Swapping residues in a minibinder against a bacterial HTH protein

The binder covers a patch of helix and loop where small side chains, mostly serines, lie between positively charged lysines, and where backbone groups are open to hydrogen bonding. This surface belongs to a bacterial DNA binding HTH (helix-turn-helix) domain-containing protein.

The target sequence, possibly one domain of that protein: MNGTSEPATGTIRTAKELEELERNNILRALDAAKWKVSGEHGAAKLLGLNASTLSSRMKALKIHKPPAR

The starting minibinder, 94 residues long: SDRALIRALRGILDRLENRPLSDAVRNRLMARAIRIAQRIARRRRRRRGHHTEEDDQLEDYIDVMKELLANAGDPEAREIFVDQLKEFIAFLEQ

Co-folded model of the target and the binder:
């Protein structure tokens, strides 16, 4: 039996497309965590990342928490 | 007051950015910055009397800085710590 590559990623993607996939995945994790980054219920935990790593990725991707209003 | 504490954070930031430092001195300054940041966060929460989204953001900055101090032997972690401290101060001043 031929091992399958990941079905959702069977196409070659540009670096920009991969960055946008990462951006969207992080945004989903942030929404699920109510934009908390660190802690047991934070987005970093959901993503399997250290909080410092997620914070650095958010800065690089220009992801900013929306204003509380 | 928060202004005095923010001024102390700016002093630490300046020392971290502008001088070569021994590992011991750098780590003590980073730890001191974290303690001052924690004091500011506690004062702001106490003034409001309840937990807000501001408190979540302050806690996130502090937790990230703590992780970076634990990895301060890595030059990249030291640079990211400086960036986090800058963002913390900017957040307080908006």
């Amino acid at each position: 039996m031929n091992g399958t590559s990941e079905p959702a990623t069977g196409t070659i993607r540009t670096a920009k497309e991969l960055e946008e996939l990462e951006r969207n995945n992080i945004l989903r994790a942030l929404d699920a965590a109510k934009w908390k980054v660190s802690g047991e219920h934070g987005a970093a935990k959901l993503l399997g990342l250290n909080a410092s790593t997620l914070s650095s990725r958010m800065k690089a991707l220009k992801i900013h928490k929306p204003p509380a209003r | 007051s928060d202004r005095a504490l923010i001024r102390a954070l700016r002093g630490i930031l300046d020392r971290l950015e502008n001088r070569p430092l021994s590992d011991a001195v750098r780590n003590r300054l980073m730890a001191r910055a974290i303690r001052i940041a924690q004091r500011i966060a506690r004062r702001r929460r106490r003034r409001r009397g309840h937990h807000t989204e501001e408190d979540d953001q302050l806690e996130d900055y502090i937790d990230v800085m703590k992780e970076l101090l634990a990895n301060a032997g890595d030059p990249e972690a030291r640079e990211i710590f400086v960036d986090q401290l800058k963002e913390f101060i900017a957040f307080l001043e908006q």

All structures and effects on binding described here are computed, not measured. At the start, the binder's helix 3 lays D56, E59, D60 and D63 against the target's K36–S38 loop, and V64, E67 and L68 against the target's N50–S55 stretch. From helix 4, D83 reaches target K59 and Q84 reaches target S55. Each mutant is built on the baseline, the best design so far, and compared with it. Swaps are always in the binder.

1. Q: Would E67→K/I80→Q make the binder better? A: Probably not; it looks far worse, with no reliable bound pose. E67 hydrogen bonds to the backbone of target A51 and S52 and to the S52 side chain, while I80 only grazes target S56. Lysine cannot accept hydrogen bonds as glutamate does, a likely problem, though the swaps are not separated.

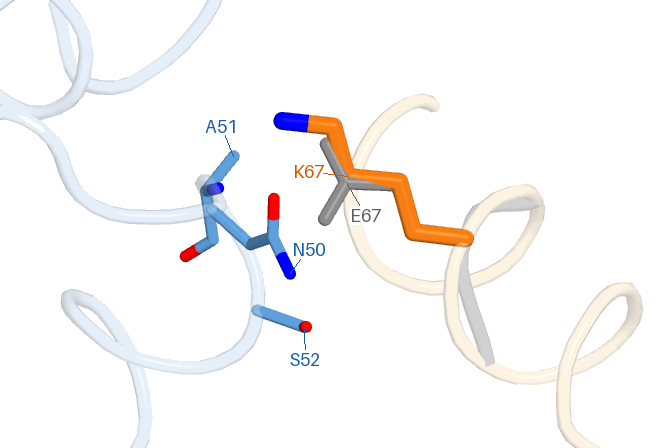
E67→K laid onto the earlier pose, with the old side chain gray, the new one orange and target N50, A51 and S52 blue. Throughout, dashed lines are the polar contacts of just the one model drawn; the description keeps to bonds found in a majority of the models.

2. Q: Does D56→K/E87→I bind less or more avidly than the baseline? A: Far less avidly, by prediction. D56 rests against target K36, and E87 in helix 4 has no steady partner. The mutant cannot be placed with confidence, perhaps because both swaps make the binder less negative opposite a lysine-rich surface.

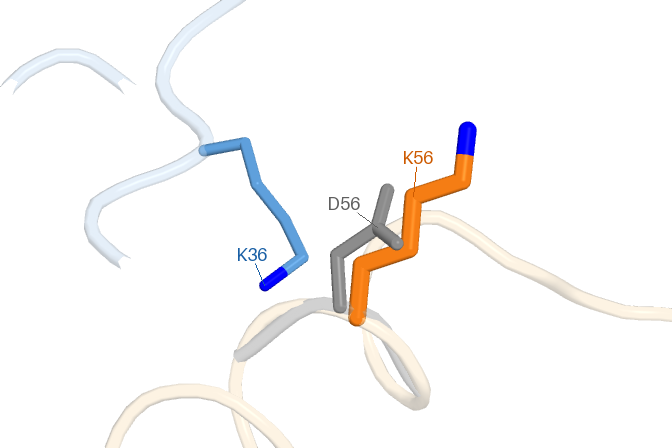
D56→K laid onto the earlier pose, beside target K36.

3. Q: Does D60→L/D63→Y/V64→P reduce binding? A: Yes, predicted binding falls sharply, and no convincing complex forms. D60 makes a salt bridge with target K36 and, like D63, hydrogen bonds to target S38, while V64 sits against target A51, S52 and S55. Leucine cannot make those polar bonds, tyrosine is much bulkier than aspartate, and proline may distort helix 3.

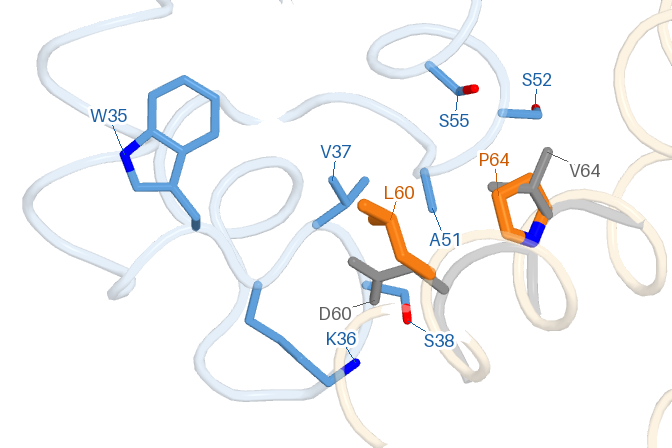
D60→L and V64→P laid onto the earlier pose, near target W35–S38, A51, S52 and S55.

4. Q: Would D63→E/L68→K improve the binder? A: Probably not; it looks much worse, and its position on the target becomes uncertain. Glutamate keeps the charge of D63 but may overshoot its hydrogen bond to target S38. Lysine puts a charge where L68 offers target S52 a nonpolar surface. Either could be responsible.

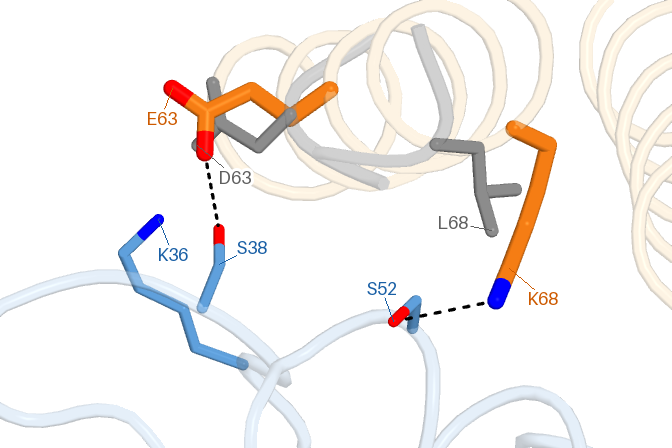
D63→E and L68→K with target K36, S38 and S52.

5. Q: Is E59→S/D60→I a less or more avid binder than the baseline? A: Much less avid, the prediction says, with no dependable pose. Both original acids form salt bridges with target K36, and D60 also hydrogen bonds to the backbone of target V37 and S38. Neither replacement is charged, and isoleucine's side chain cannot hydrogen bond, which plausibly releases this loop.

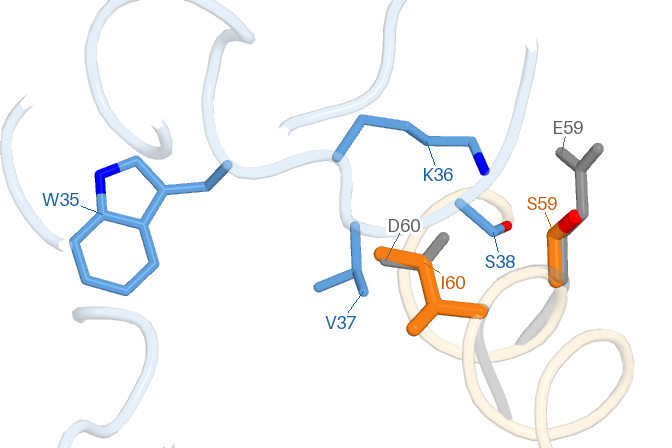
E59→S and D60→I laid onto the earlier pose, by target W35–S38.

6. Q: Does E67→F/L68→T weaken binding? A: Yes, it is predicted to weaken it greatly, leaving no clear binding mode. Phenylalanine cannot replace the hydrogen bonds from E67 to target A51 and S52. Threonine offers target S52 less surface than L68 does and suits a helix less well, so both swaps may contribute.

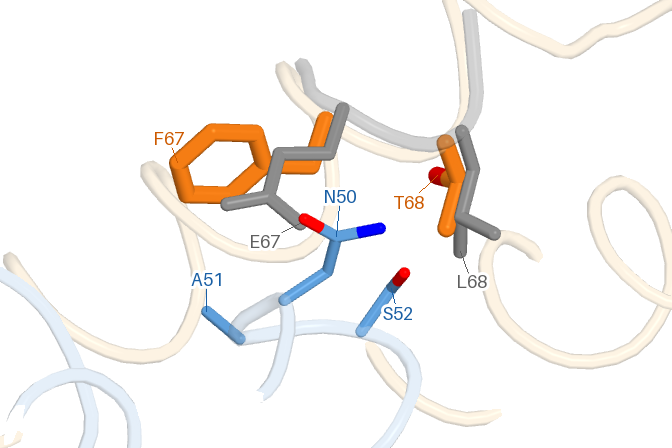
E67→F and L68→T with target N50, A51 and S52.

7. Q: Would D60→E/D63→Q make a better binder? A: Probably not; it looks far worse, and the model cannot settle on a pose. Both aspartates hydrogen bond to target S38, and both replacements are polar but one carbon longer. The loop may require a short reach as well as suitable chemistry.

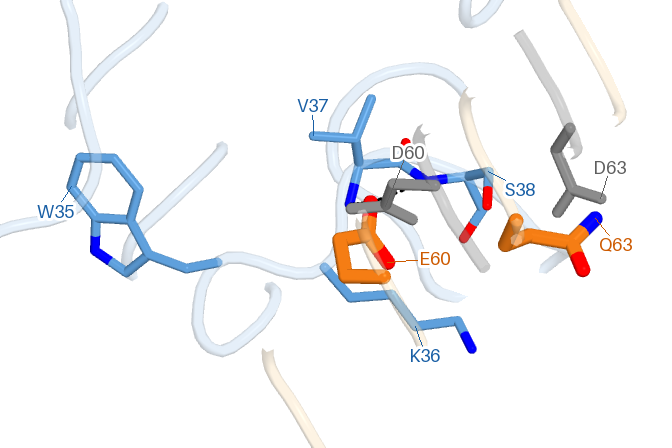
D60→E and D63→Q beside target W35–S38.

8. Q: Does A41→R/R42→A hold the target less or more avidly? A: More avidly, as predicted, and it becomes the baseline. These helix 2 positions have no steady target contact before or after, so their own contacts do not explain the gain. Elsewhere, binder Q57 gains hydrogen bonds to target K65 and the backbone of target K34, and binder Y61 settles against that same K65. Binder D56 loses its contact with target K36, D60 its salt bridge to that lysine, and D63 its hydrogen bond to target S38.

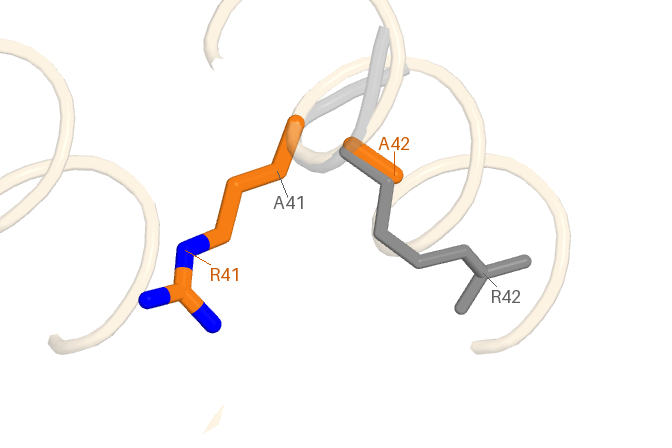
A41→R and R42→A, with the old binder laid onto the new pose and no target residue near enough to draw.

9. Q: Does Q57→D/E79→K/Q84→K reduce binding? A: No, predicted binding increases, and these swaps are carried forward. D57 trades the glutamine's contacts with target K34, W35 and K65 for a salt bridge to K65. K79 gives up a salt bridge to target K59, while K84 hydrogen bonds to target S55, which Q84 no longer does in the baseline. The pose shifts: binder E53 pairs with target K65, D60 moves its salt bridge from there to target K36, and D56 touches K36 again. Binder Y61 and V64 lose contact with target K65 and V37, respectively. Better charge pairing may explain the gain, but no swap can be singled out.

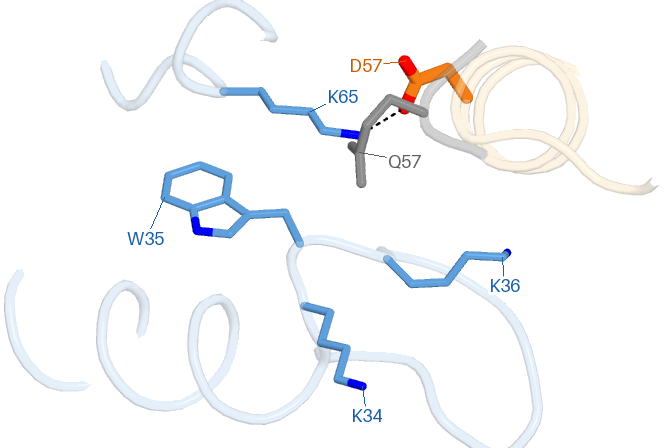
Q57→D among target K34, W35, K36 and K65.

10. Q: Would E53→I/E59→L/D60→E make the binder better? A: Probably not; it looks much worse, with no trustworthy pose. Nonpolar side chains cannot keep the salt bridges from E53 to target K65 and from E59 to target K36. Lengthening D60 may also spoil its fit to the backbone of target V37 and S38.

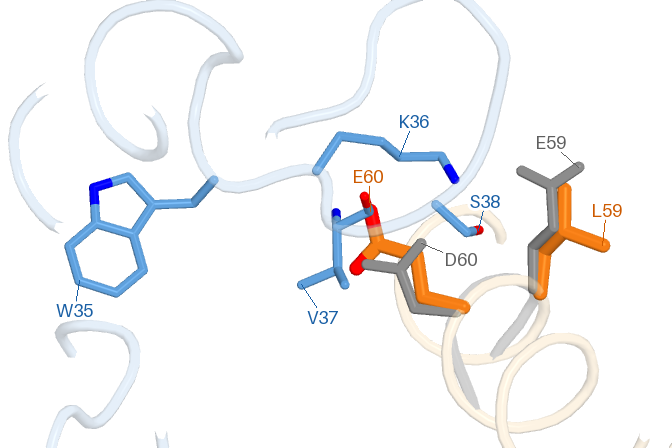
E59→L and D60→E laid onto the earlier pose, near target W35–S38.

11. Q: Does V64→I/I80→N bind less or more avidly than the baseline? A: More avidly in the model, so both swaps join the baseline. I64 meets target A51, S52 and S55 as valine does, and its extra carbon may fill the space better. N80, like I80, only brushes target S56, and a polar residue may suit that fringe. Binder E67 loses its contact with target N50. Which swap helps is unresolved.

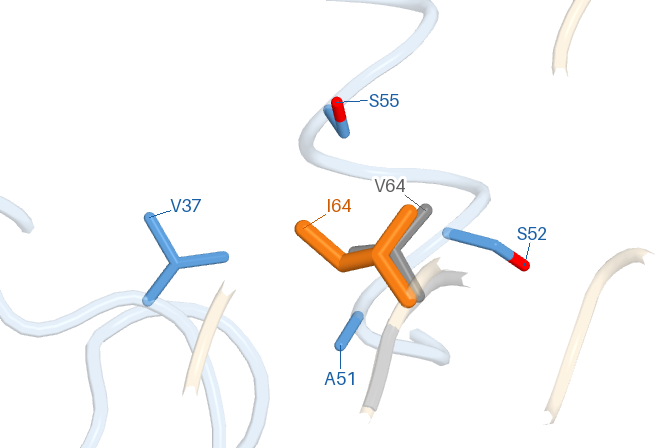
V64→I with target V37, A51, S52 and S55.

12. Q: Does D63→T/K84→A/E87→P lessen binding? A: Yes, computed binding drops steeply. T63 still touches target S38 but loses the hydrogen bond, and A84 loses the one to target S55. Proline removes a glancing contact with target K59 and may disturb helix 4. Added contacts from binder D60 to target K36 and from E67 to target N50 do not compensate.

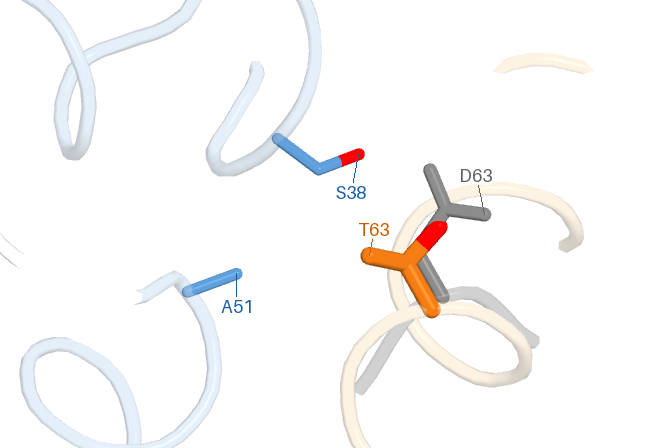
D63→T near target S38 and A51.

13. Q: Would E67→Q/E87→K be an improvement? A: Probably not; it looks far worse and finds no assured place on the target. Glutamine is about the size of E67 but neutral, so it may hold the backbone of target A51 and S52 less well. K87 also brings a positive charge near target K59, which E87 only skims.

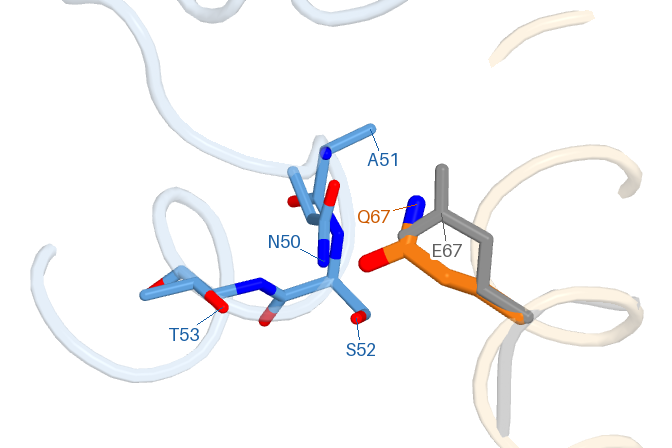
E67→Q laid onto the earlier pose, by target N50–T53.

14. Q: Is D60→N/D83→A less or more avid than the baseline? A: Far less avid, by prediction. N60 keeps the hydrogen bonds to target V37 and S38 but loses the salt bridge to target K36, and A83 loses the one to target K59. Binder D56 and E67 also lose packing against target K36 and S52, respectively. Charge appears to matter even where hydrogen bonds survive, though each position's share is unknown.

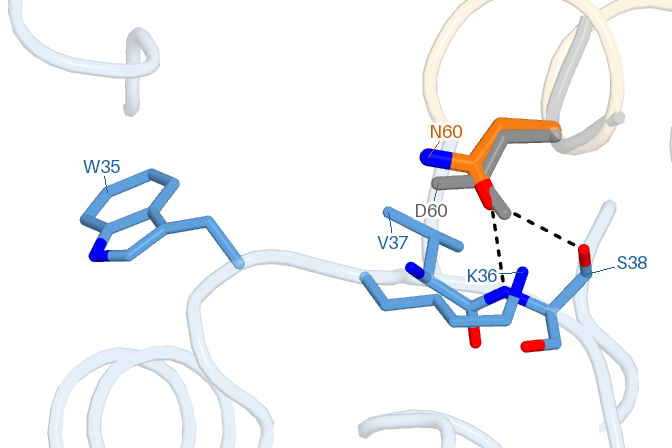
D60→N beside target W35–S38.

15. Q: Does I64→M/E67→Q reduce binding? A: Yes, a large loss is predicted, and the pose is left in doubt. Flexible methionine may fit against target A51, S52 and S55 less neatly than branched isoleucine. E67→Q also appears in mutant 13, which casts suspicion on losing that charge beside the target backbone, without proving it.

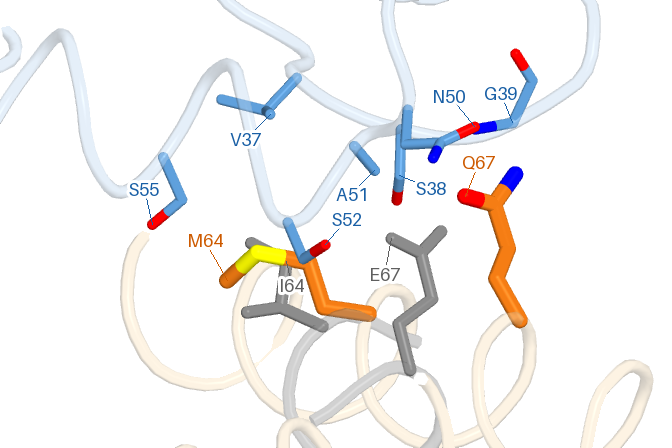
I64→M and E67→Q with target V37–G39, N50–S52 and S55.

16. Q: Would D56→V/D63→S make the binder better? A: Probably not; it looks worse. V56 still leans on target K36 but offers it no opposite charge, and S63 seems too short to keep the hydrogen bond to target S38. A new salt bridge from binder E87 to target K59 does not make up the difference.

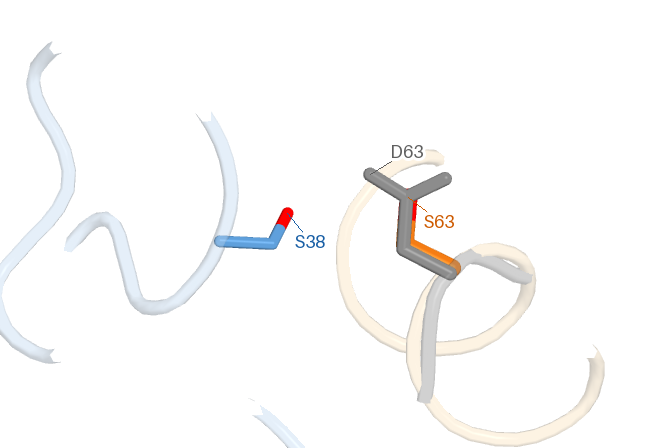
D63→S next to target S38.

17. Q: Does D60→L/L68→F bind less or more avidly? A: Much less avidly, as modelled. L60 still touches target V37 but loses the aspartate's salt bridge and hydrogen bonds, a likely cause. F68 stays against target S52. Elsewhere, binder I64 and E67 lose packing against target S55 and S52, respectively, and D83 loses its salt bridge to target K59.

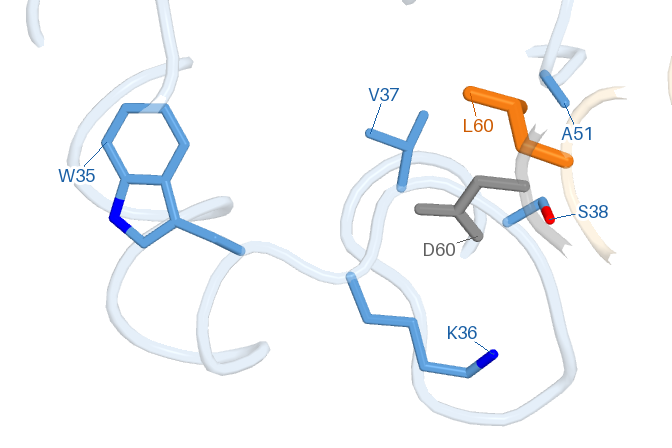
D60→L with target W35–S38 and A51.

18. Q: Does E59→F/D63→E weaken binding? A: Yes, it is expected to weaken it. F59 lies against target S38 in place of a salt bridge to target K36, and E63 only grazes S38, without the aspartate's hydrogen bond. Binder D60 also loses its salt bridge to target K36. These losses seem to outweigh a new one from binder E87 to target K59.

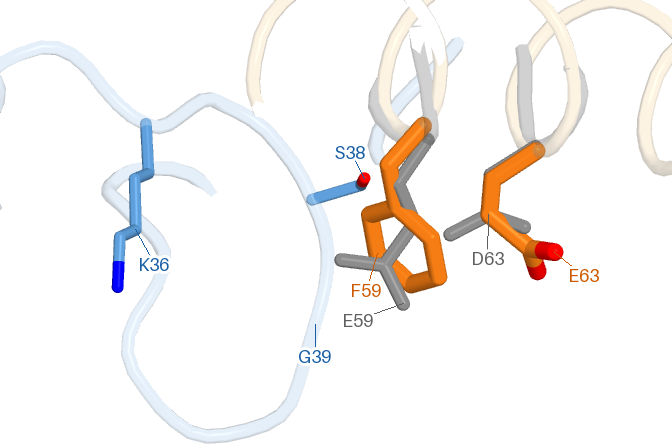
E59→F and D63→E near target K36, S38 and G39.

The best design overall is mutant 11, which carries A41→R/R42→A/Q57→D/V64→I/E79→K/I80→N/Q84→K. It is predicted to bind far better than the starting design, and its interface is modelled with confidence.

Its sequence: SDRALIRALRGILDRLENRPLSDAVRNRLMARAIRIAQRIRARRRRRRGHHTEEDDDLEDYIDIMKELLANAGDPEARKNFVDKLKEFIAFLEQ

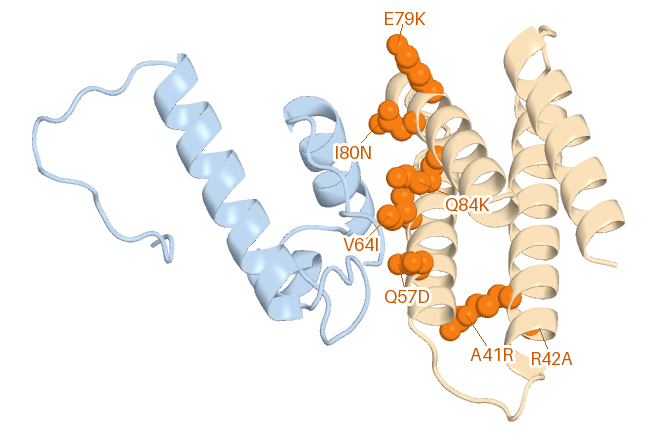
The whole final complex, target pale blue and binder pale orange, with side chains that differ from the start as orange spheres.

For this target, the predictions favor an acidic face on the binder's helix 3. D60 pairs with target K36 and hydrogen bonds to target V37 and S38, D63 also bonds to S38, and E67 holds the backbone of target A51 and S52. Every mutant that alters one of these three fares worse, even with a similar side chain, although none is swapped alone. Around them, the favored design meets lysines with acids: D57 faces target K65, D56 and E59 face target K36, and D83 in helix 4 faces target K59.

Against the small residues of the target's helix, the predictions favor aliphatic side chains, with isoleucine at binder position 64 (tested together with N80) and leucine at 68, plus a hydrogen bond donor at 84 for target S55. They argue against neutralizing or reversing the helix 3 acids, changing the reach of D60 or D63, and putting proline in the contacting helices. Added positive charge can be tolerated away from that acidic face, as binder K79 and K84 suggest.